# An Antibody Against a Mixed, Charged Patch on a tRNA_anti-like Protein

Some binding sites offer a deep greasy pocket, and a binder can simply fill it. This one does not. The target is a tRNA_anti-like family protein from Acinetobacter, and the site combines exposed hydrophobic side chains, several acidic residues, a few tyrosines and a loop of small residues with accessible backbone. A binder has to bury grease without stranding charge, and place polar groups where the backbone can meet them.

The binder is an antibody Fv, a heavy-chain and a light-chain variable domain. Every structure described here is a computed model, and every verdict on binding was inferred from such models, with nothing measured. Residues are numbered sequentially along each chain as shown.

Target sequence: MIKKIILSLLLLQSTAIFAKTVQLDELYQRYSEADYSSLELAEYNTEVDFQAIVSALDENIEGGVLLEVAGLKDSTTALARVVPVDTAAAQFSQLQEGQKVHLKCTVEMASGSEYLSLGECAVK

Starting design: VH: QVQLQQSGPELVKPGVSVKISCKASGYTFTRYSMYWVKQRPGQGLEWIGWIFPINGKTKYNEKFKGKATLTADTSSSTASMQLSSLTSEDSAVYFCARTLDGGADYWGQGTSVTVSS VL: DIVLTQSPASLAVSLGQRATISCRASESVTAGTEKAVNWYQQKPGQPPKLLIYRASSLLSGIPARFSGSGSRTDFTLTINPVEADDVATYYCQQVLKLPLTFGSGTKLEIK

Structure prediction before any mutation:
């Protein structure tokens, strides 16, 4: 009886959360209109699913993998900085500038930055 | 190696303007925002604003609107700050700093501005 | 504007001992799980140097004797053990809301 109750609660929790599909250009537009605060976005601290163009492969402040990405409307302007989940870091290191990618990320806090901050990212 | 080289000290009279330059090297200039910070002697640090060099977008601390103007020249990898209508309150050391992910990880050496009557 | 109050304003610590520096924000600088506080070290005649970002993440190349902790309004920088090279002024910074603001500073000296 106890095992069935615990399993039901876990299933209910896991079925309530799916990544929202967004267009990165539209998400960024709302971010910029919210005076560059991701806290005003409904997507803040949730997973989003989107397509993007790789603009650069860099390092974050901790020396880990950082990817800069543009939206599909203007591939010359980076809109977001993305950090992979640990298990995807090697895959992200192999991406190249100009490559189109499909990503699932968590919308993280961005403050005083023109770029969205997207973390815990995986390639779909 | 990332370096931010600022222009030299300025000693000026009240009412004039000065322009402080910050030349970046060792990284892709257009991929990082640039913060500017004021430090008066014996006082803390004040954020002036930031600029993204690739598109020239800026954001200012309201306190510095009308005082500071931020620009960037991508062909020379140089960010600049103009301070207008100087008063003794503007006497300070001014820093440029590269930002990544909310932190200012590389700083220029600072530019001393002294406004004397 | 978010005001950051550091305490103490000045601190004298013996070599090899622990130094603890507090930063209190006038409103929460935590959003979800993210803690929007950075710590800088500044030696006389030098620019600030970033030590810790997002409250507890140590930058590459910074000695492990520096650590940060805290949440919401209360944050701490700990230096353990204190070495002679640590004589400096330490600043916290919040990056949650514009304008970005810095703490008042804490001067660390060796006894």
């Amino acid at each position: 009886m106890i095992k069935k109750i615990i399993l039901s609660l876990l299933l209910l929790q896991s079925t309530a959360i799916f990544a929202k599909t967004v267009q990165l250009d539209e998400l960024y537009q709302r971010y910029s209109e919210a005076d560059y605060s991701s806290l005003e976005l409904a997507e803040y601290n949730t997973e989003v699913d989107f397509q993007a163009i790789v603009s650069a492969l860099d390092e974050n402040i901790e020396g880990g993998v950082l990817l800069e990405v543009a939206g599909l409307k203007d591939s010359t302007t980076a809109l977001a900085r993305v950090v992979p989940v640990d298990t995807a870091a090697a895959q992200f290191s192999q991406l190249q500038e100009g490559q189109k990618v499909h990503l699932k990320c968590t919308v993280e806090m961005a403050s005083g930055s023109e770029y969205l901050s997207l973390g815990e990212c995986a390639v779909k | 190696q990332v370096q931010l080289q600022q222009s030299g000290p300025e000693l000026v009279k009240p009412g004039v303007s000065v322009k402080i330059s910050c030349k970046a090297s060792g990284y892709t200039f257009t991929r990082y925002s640039m913060y500017w910070v004021k430090q008066r002697p014996g006082q803390g640090l004040e954020w002036i604003g930031w600029i993204f060099p690739i598109n020239g977008k800026t954001k200012y601390n309201e306190k510095f609107k009308g005082k500071a103007t931020l620009t960037a020249d991508t062909s020379s990898s140089t960010a600049s700050m103009q301070l207008s209508s100087l008063t003794s309150e503007d006497s300070a050391v001014y820093f440029c700093a590269r930002t990544l992910d909310g932190g200012a990880d590389y700083w220029g050496q600072g530019t001393s501005v002294t406004v004397s009557s | 504007d978010i005001v950051l109050t550091q305490s103490p304003a000045s601190l004298a610590v013996s070599l090899g001992q622990r130094a603890t520096i507090s930063c209190r924000a006038s409103e929460s600088v935590t959003a979800g799980t993210e803690k929007a506080v950075n710590w800088y070290q500044q030696k006389p005649g030098q620019p600030p140097k970033l030590l810790i970002y997002r409250a507890s993440s140590l930058l590459s190349g910074i000695p492990a004797r520096f650590s940060g902790s805290g949440s919401r309004t209360d944050f701490t920088l700990t230096i353990n053990p204190v070495e002679a090279d640590d004589v400096a002024t330490y600043y916290c910074q919040q990056v949650l809301k514009l304008p970005l603001t810095f703490g008042s500073g804490t001067k660390l000296e060796i006894k």

In the starting model, heavy-chain R31 paired with the target's E68, while heavy-chain W50 and F52 lay against the target's 112–115 stretch. Heavy-chain L100 sat among N60, I61 and R81 of the target. The light chain covered the target's L39 and M109, and its L59 touched I61. Each trial below altered the best design so far, the incumbent.

## Heavy-chain position 52 and light-chain position 59

Trial 1 made two changes, heavy-chain F52I in CDR-H2 + light-chain L59I in CDR-L2. Judged against the incumbent, the pair was predicted to confer much improved binding to the target, and both changes were carried forward. F52 had packed against the target's S113, E114 and Y115; I52 touched Y36, G112 and E114 instead. Light-chain I59 kept the contact with I61. Nearby, heavy-chain N55 gained a hydrogen bond to Y36 and K57 a salt bridge with D35. The slimmer side chain at 52 may have let these neighbors settle closer, but the two changes were not separated.

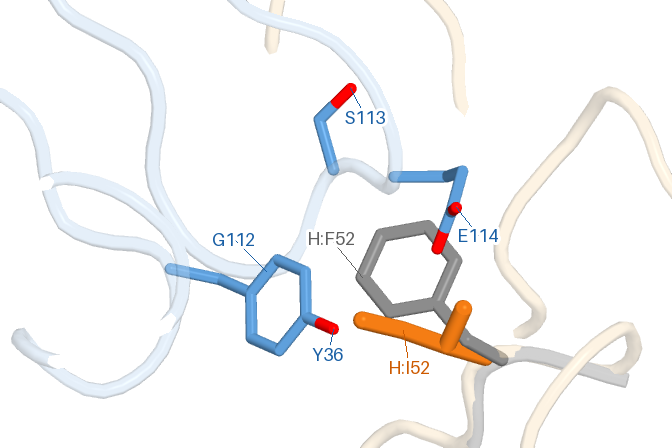
Heavy-chain F52I, with the old side chain in gray, the new one in orange and the target's Y36, G112, S113 and E114 in blue; the old binder is laid onto the new pose. Each close-up shows one of several predicted models, with close polar atoms joined by dashes; the discussion ignores those that don't recur across predictions.

Trial 2 changed one residue, heavy-chain I52G. Status of I52G: predicted affinity greatly diminished versus the incumbent, which stayed in place. Isoleucine's packing on Y36 and G112 disappeared, leaving only a marginal contact with E114. Heavy-chain S33 also lost its hydrogen bond to the backbone of G112, and N55 its bond to Y36. W50 picked up contacts with S113 and E114, apparently too little to compensate. Glycine has no side chain to bury, which probably explains the drop.

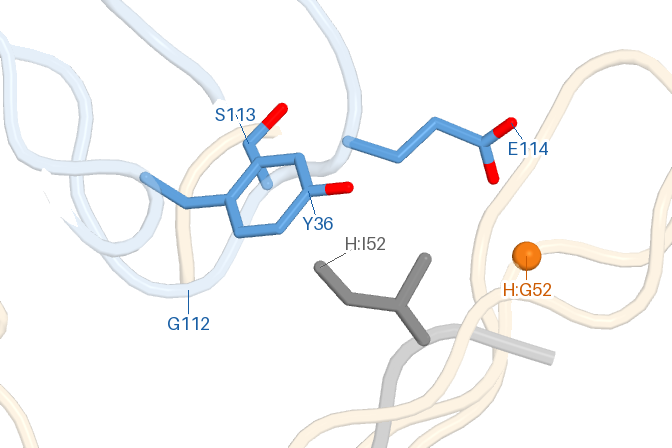
Heavy-chain I52G beside the target's Y36, G112, S113 and E114.

## The CDR-L2 edge and the tip of CDR-H3

Trial 3 changed light-chain L58I, next door to I59 in CDR-L2. L58I on the target: a probable wash, by prediction, and the incumbent stayed. Both side chains only grazed the target's E62. Swapping one hydrophobic residue for another of the same size, at a spot with so little contact, would be expected to matter little.

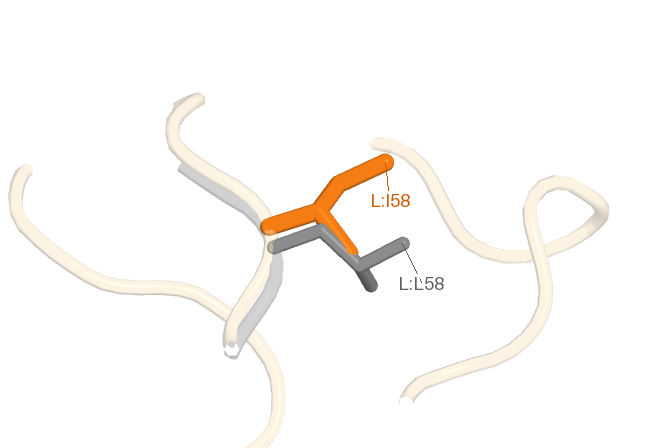
Light-chain L58I, with no target residue close enough to be drawn.

Trial 4 combined heavy-chain L100W in CDR-H3 + light-chain T33S in CDR-L1. Predicted affinity following this pair, with the incumbent as reference, was maintained, so neither change was adopted. W100 kept leucine's contacts with N60, I61 and R81 and added L66. Heavy-chain D101 gained contacts with A110, S111 and S113, but K57 lost its salt bridge with D35. Light-chain residue 33 stayed at the margin, near N45. The gains and the loss may have offset each other.

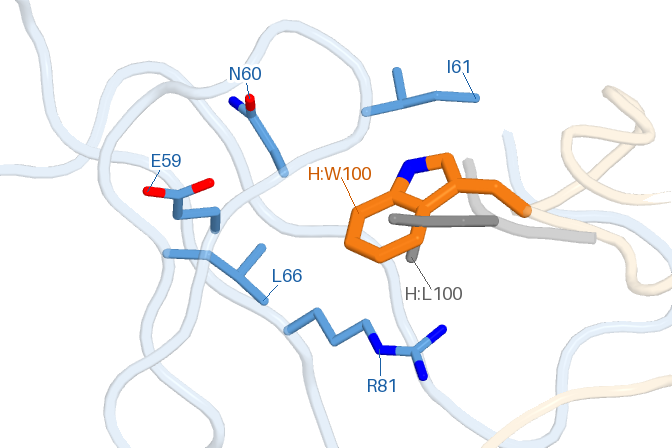
Heavy-chain L100W with the target's E59, N60, I61, L66 and R81.

## The heavy-chain surface: CDR-H1 and CDR-H2

Trial 5 made two changes in CDR-H2, heavy-chain W50V + K57N. One would expect this variant, compared with the incumbent, to bind the target far more weakly; the incumbent stayed. W50 had packed on G112, while K57 had touched Y36 and formed a salt bridge with D35. The variant's placement on the target could not be modelled reliably, so its new contacts cannot be read. Valine offers much less surface than tryptophan, and asparagine has no charge to offer D35, so either loss could have contributed.

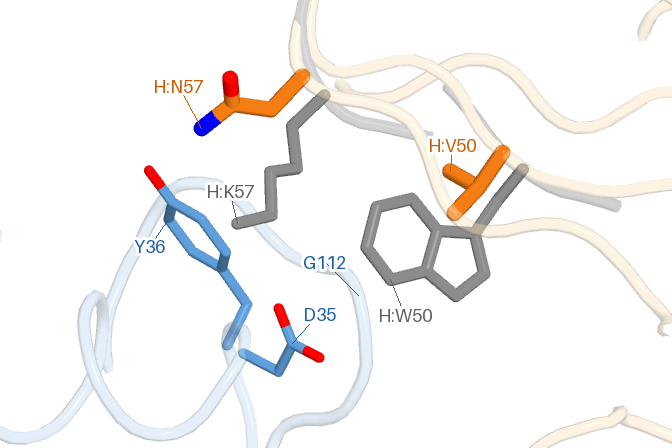
Heavy-chain K57N and W50V with the target's D35, Y36 and G112.

Trial 6 paired heavy-chain I52F in CDR-H2 + light-chain T33S in CDR-L1. Effect on affinity, I52F + T33S: predicted to be strongly detrimental, and the incumbent was kept. F52 packed on Y36, S113 and E114, giving up G112, and the K57 salt bridge with D35 was gone. Light-chain S33 lost its slight contact with N45. The larger ring may have fitted poorly among the neighbors it had here, though the contacts alone do not account for so large a drop.

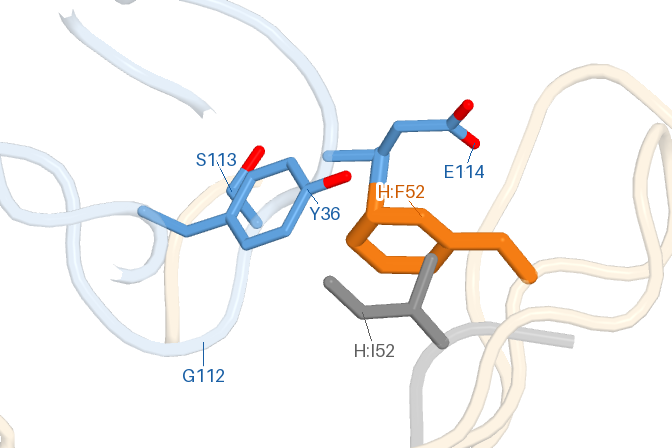
Heavy-chain I52F with the target's Y36, G112, S113 and E114.

Trial 7 changed heavy-chain R31Y in CDR-H1 + I52V in CDR-H2. Judged against the incumbent, the pair was predicted to confer greatly diminished binding, so it was not carried forward. R31 had formed a salt bridge with E68 and packed on Y115, and its backbone had bonded to R81. The model of the variant gave no trustworthy placement for either new residue. Tyrosine cannot replace arginine's positive charge opposite E68, a likely part of the problem, but the share owed to I52V is unknown.

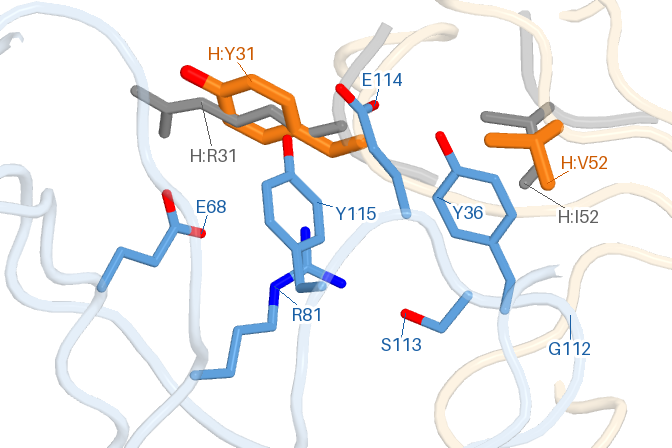
Heavy-chain R31Y and I52V with the target's Y36, E68, R81, G112, S113, E114 and Y115.

Trial 8 joined heavy-chain S33A in CDR-H1 + G103Q in CDR-H3. Status of S33A + G103Q: predicted affinity sharply diminished versus the incumbent, which remained. The S33 side chain had held a hydrogen bond to the backbone of G112, and alanine has no hydroxyl with which to make one. G103 had only brushed I61. With the variant's position on the target unresolved, the effect of the bulkier glutamine could not be judged separately.

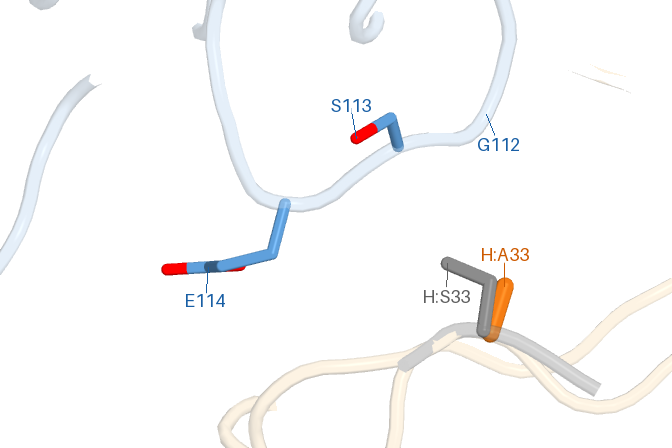
Heavy-chain S33A with the target's G112, S113 and E114, the variant laid onto the earlier design's pose.

## Light-chain position 59, and the flanks of the site

Trial 9 changed light-chain I59L alone, restoring the starting residue in CDR-L2. I59L on the target: probable impairment, by prediction, and isoleucine stayed. Both side chains packed on I61, so the direct contact does not explain the result. Elsewhere, heavy-chain K57 lost its salt bridge with D35, heavy-chain D105 its contact with I61, and light-chain E34 its hydrogen bond to Y44. Isoleucine's different branching may suit this spot better, but that is a tentative reading.

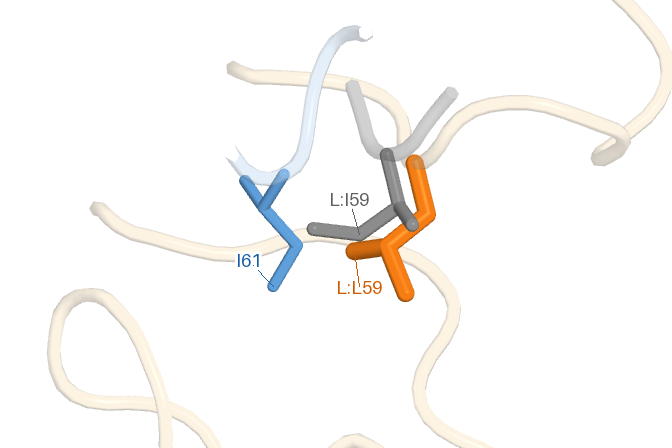
Light-chain I59L with the target's I61.

Trial 10 combined heavy-chain Y32F in CDR-H1 + light-chain R54I in CDR-L2. Predicted affinity following this pair, with the incumbent as reference, decreased, and neither change was kept. F32 packed on R81, where Y32 had made only glancing contact with D58 and R81. Light-chain R54 had formed a salt bridge with E108; its replacement made only slight contact with M109. Light-chain L50 also left I61. Losing a positive charge beside an acid is the plainest candidate cause, though the pair was never split.

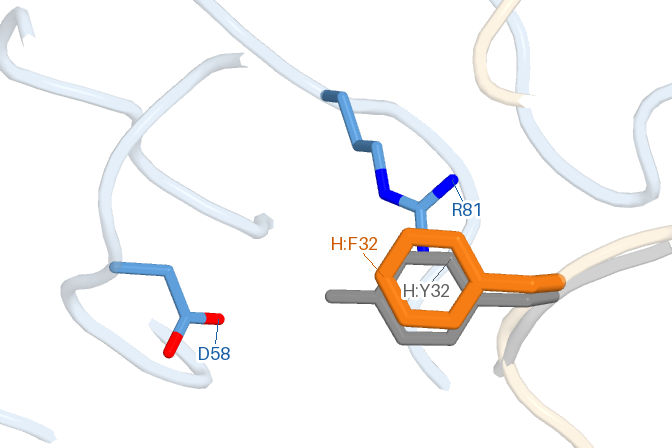
Heavy-chain Y32F with the target's D58 and R81.

Trial 11 changed heavy-chain I52N. One would expect the I52N variant, compared with the incumbent, to bind the target much more weakly, so isoleucine stayed. Its packing on Y36, G112 and E114 had no dependable counterpart in the new model, which did not settle on a convincing arrangement. Asparagine is polar and poorly suited to replacing a buried hydrophobic contact, which may be why.

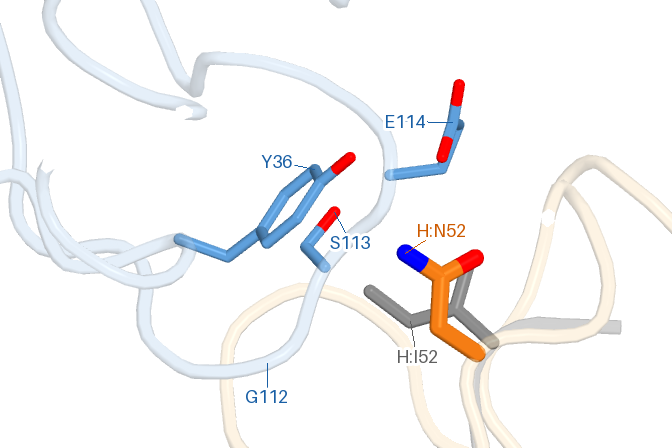
Heavy-chain I52N with the target's Y36, G112, S113 and E114, the variant laid onto the earlier design's pose.

## Heavy-chain positions 54 and 100, with CDR-L2 opposite

Trial 12 made two changes, heavy-chain I54R in CDR-H2 + L100Y in CDR-H3. Effect on affinity, I54R + L100Y: predicted to be beneficial, and both became part of the incumbent. I54 had barely met E114. R54 formed a salt bridge with E114 and hydrogen bonds to Y28 and to the backbone of A78 and E114. Y100 kept leucine's contacts with N60, I61 and R81. Some contacts were lost, including the K57 salt bridge with D35. Placing a positive charge beside an acid offers a sensible reason for the gain, but tyrosine's share was not isolated.

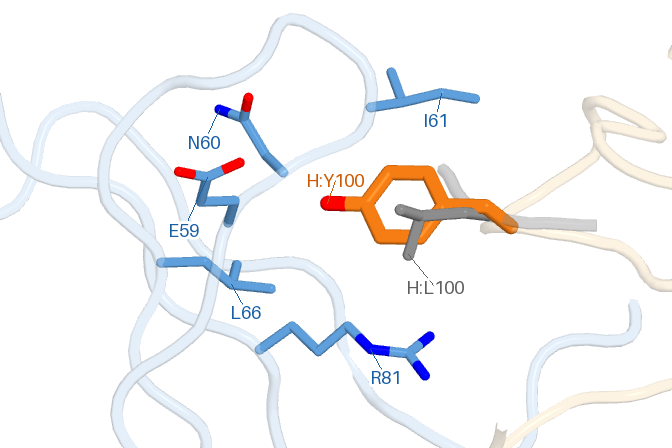
Heavy-chain L100Y with the target's E59, N60, I61, L66 and R81.

Trial 13 changed light-chain I59G. Judged against the incumbent, I59G was predicted to confer far weaker binding to the target, and it was dropped. G59 made no lasting contact, whereas I59 had packed on I61. Light-chain L50 moved onto I61, but heavy-chain R54 lost its hydrogen bond to the backbone of E114 and K57 its packing on Y36. Removing the hydrophobic side chain opposite I61 probably did most of the damage.

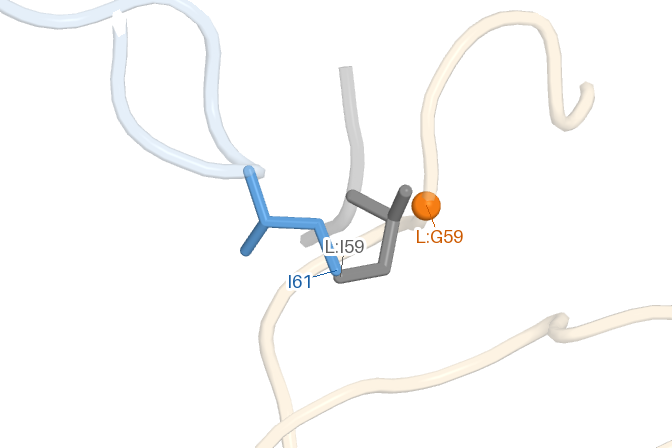
Light-chain I59G with the target's I61.

Trial 14 paired heavy-chain R54W in CDR-H2 + light-chain L58I in CDR-L2. Status of R54W + L58I: predicted affinity greatly diminished versus the incumbent, so R54 and L58 stayed. W54 still packed on E114 but gave up the salt bridge and every hydrogen bond that R54 had made. Light-chain I58 lost its faint contact with E62. Tryptophan's bulk cannot stand in for arginine's charge, a likely reason for the fall, and L58I alone had looked neutral in an earlier incumbent.

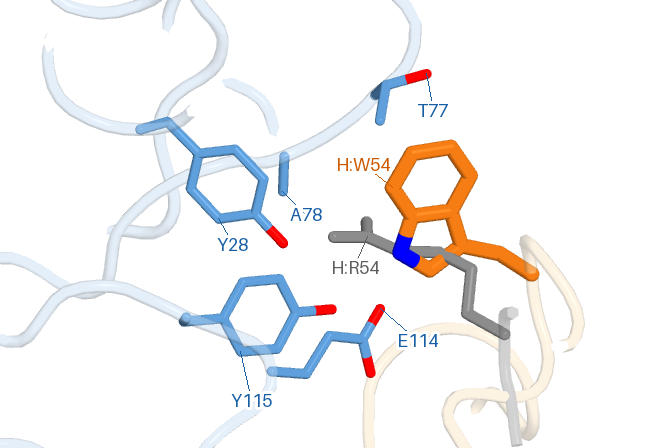
Heavy-chain R54W with the target's Y28, T77, A78, E114 and Y115.

## Heavy-chain position 52 again, and its surroundings

Trial 15 changed heavy-chain I52F alone, now with R54 and Y100 in place. I52F on the target: probable improvement, by prediction, and phenylalanine was carried forward. I52 had packed on Y36 and E114; F52 covered those and also G112 and S113. Heavy-chain N55 gained a hydrogen bond to E114, and the backbone of T30 one to Y115. R54 lost its hydrogen bonds to Y28 and the backbone of E114, but packed on Y115. The broader aromatic surface seems to have paid off in these altered surroundings, unlike when it was tried with T33S.

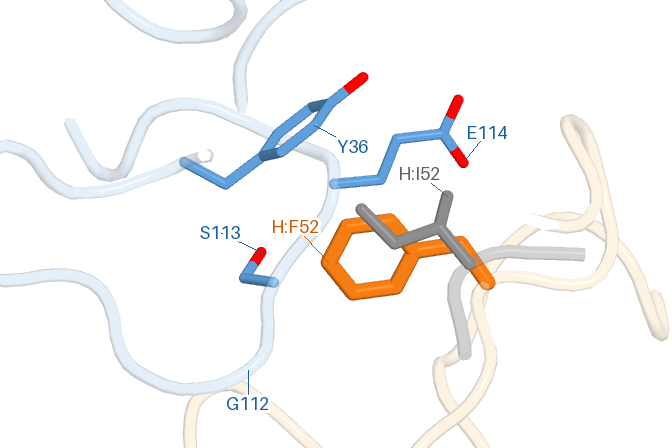
Heavy-chain I52F with the target's Y36, G112, S113 and E114.

Trial 16 combined heavy-chain Y32E in CDR-H1 + light-chain Y53W in the framework. Predicted affinity following this pair, with the incumbent as reference, decreased, and the incumbent stayed. E32 did form a salt bridge with R81. But heavy-chain R31 lost its packing on E68 and its backbone hydrogen bond to R81, and now lay near that like-charged residue. Light-chain W53 still packed on I61. The new acid may have disturbed R31's arrangement, costing more than its own salt bridge returned.

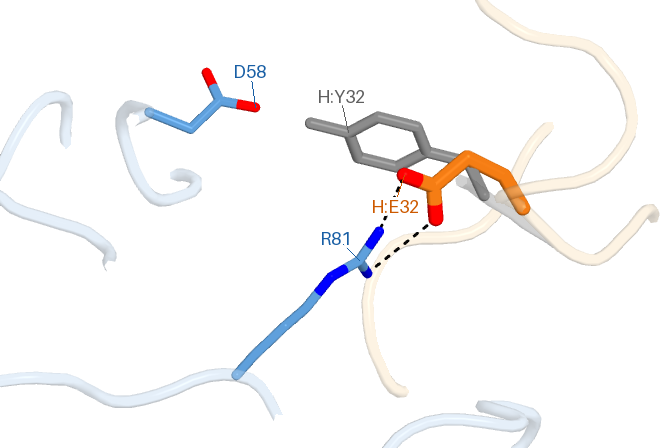
Heavy-chain Y32E with the target's D58 and R81.

Trial 17 paired heavy-chain R54G in CDR-H2 + light-chain S57T in CDR-L2. One would expect this variant, compared with the incumbent, to bind the target more weakly, so neither change was kept. G54 barely reached E114, losing the salt bridge, the packing on Y115 and the hydrogen bond to the backbone of A78. Light-chain T57 still packed on E62 but lost serine's hydrogen bond to it. The missing charge at 54 is a likely contributor, though S57T may have added to the loss.

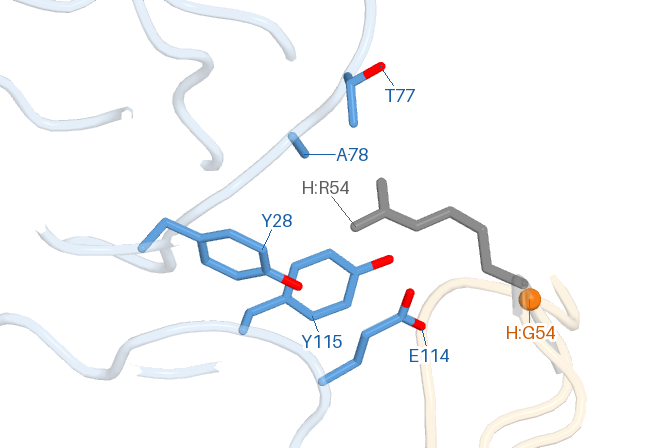
Heavy-chain R54G with the target's Y28, T77, A78, E114 and Y115.

## What this target wants from a binder

The best design overall was the incumbent set in trial 15, predicted to bind far better than the start. It differs from the start by heavy-chain I54R and L100Y and light-chain L59I; heavy-chain position 52 ended on its original phenylalanine.

Best design: VH: QVQLQQSGPELVKPGVSVKISCKASGYTFTRYSMYWVKQRPGQGLEWIGWIFPRNGKTKYNEKFKGKATLTADTSSSTASMQLSSLTSEDSAVYFCARTYDGGADYWGQGTSVTVSS VL: DIVLTQSPASLAVSLGQRATISCRASESVTAGTEKAVNWYQQKPGQPPKLLIYRASSLISGIPARFSGSGSRTDFTLTINPVEADDVATYYCQQVLKLPLTFGSGTKLEIK

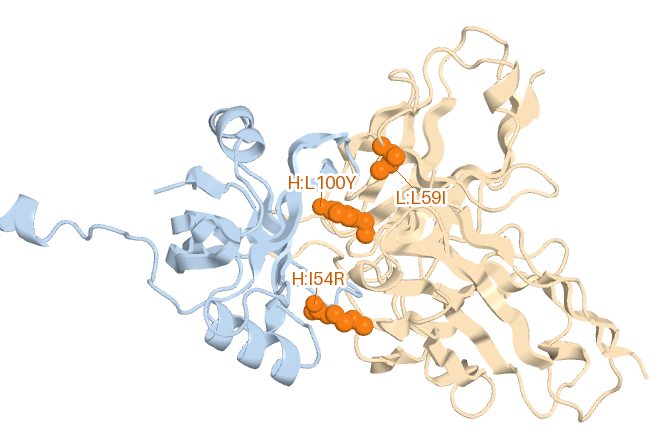
The whole final complex, with the target in pale blue, the binder in pale orange and the side chains that differ from the start as orange spheres.

The predictions favor a sizeable hydrophobic side chain at heavy-chain position 52, against the target's Y36, G112 and E114. Glycine and asparagine each did badly there alone, and valine did badly alongside R31Y. The choice between isoleucine and phenylalanine depended on the surroundings: phenylalanine was favored once R54 and Y100 were present.

At heavy-chain position 54 they favor arginine, beside the target's E114. Tryptophan and glycine both fared worse, although each arrived with a light-chain change, and arginine itself came in with L100Y. Heavy-chain position 100 accepted leucine, tryptophan or tyrosine against N60, I61 and R81; no polar residue or glycine was tried there.

Light-chain position 59 favors isoleucine against the target's I61. Leucine was worse and glycine much worse, each tested alone.

Other positions carry more doubt because they were tested only in pairs. The predictions are consistent with keeping heavy-chain R31 opposite E68, S33 bonded to the backbone of G112, W50 on G112, and K57 near D35 and Y36. The K57 salt bridge with D35 seems dispensable, since it was lost in a trial that improved the prediction. Light-chain R54, near E108 and M109, also looks worth keeping.

What the predictions advise against is stripping hydrophobic bulk from heavy-chain 52 or light-chain 59, or giving up positive charge beside the target's acids. They also caution that a new salt bridge is no guarantee of a gain: E32 made one with R81, and the variant carrying it still looked worse.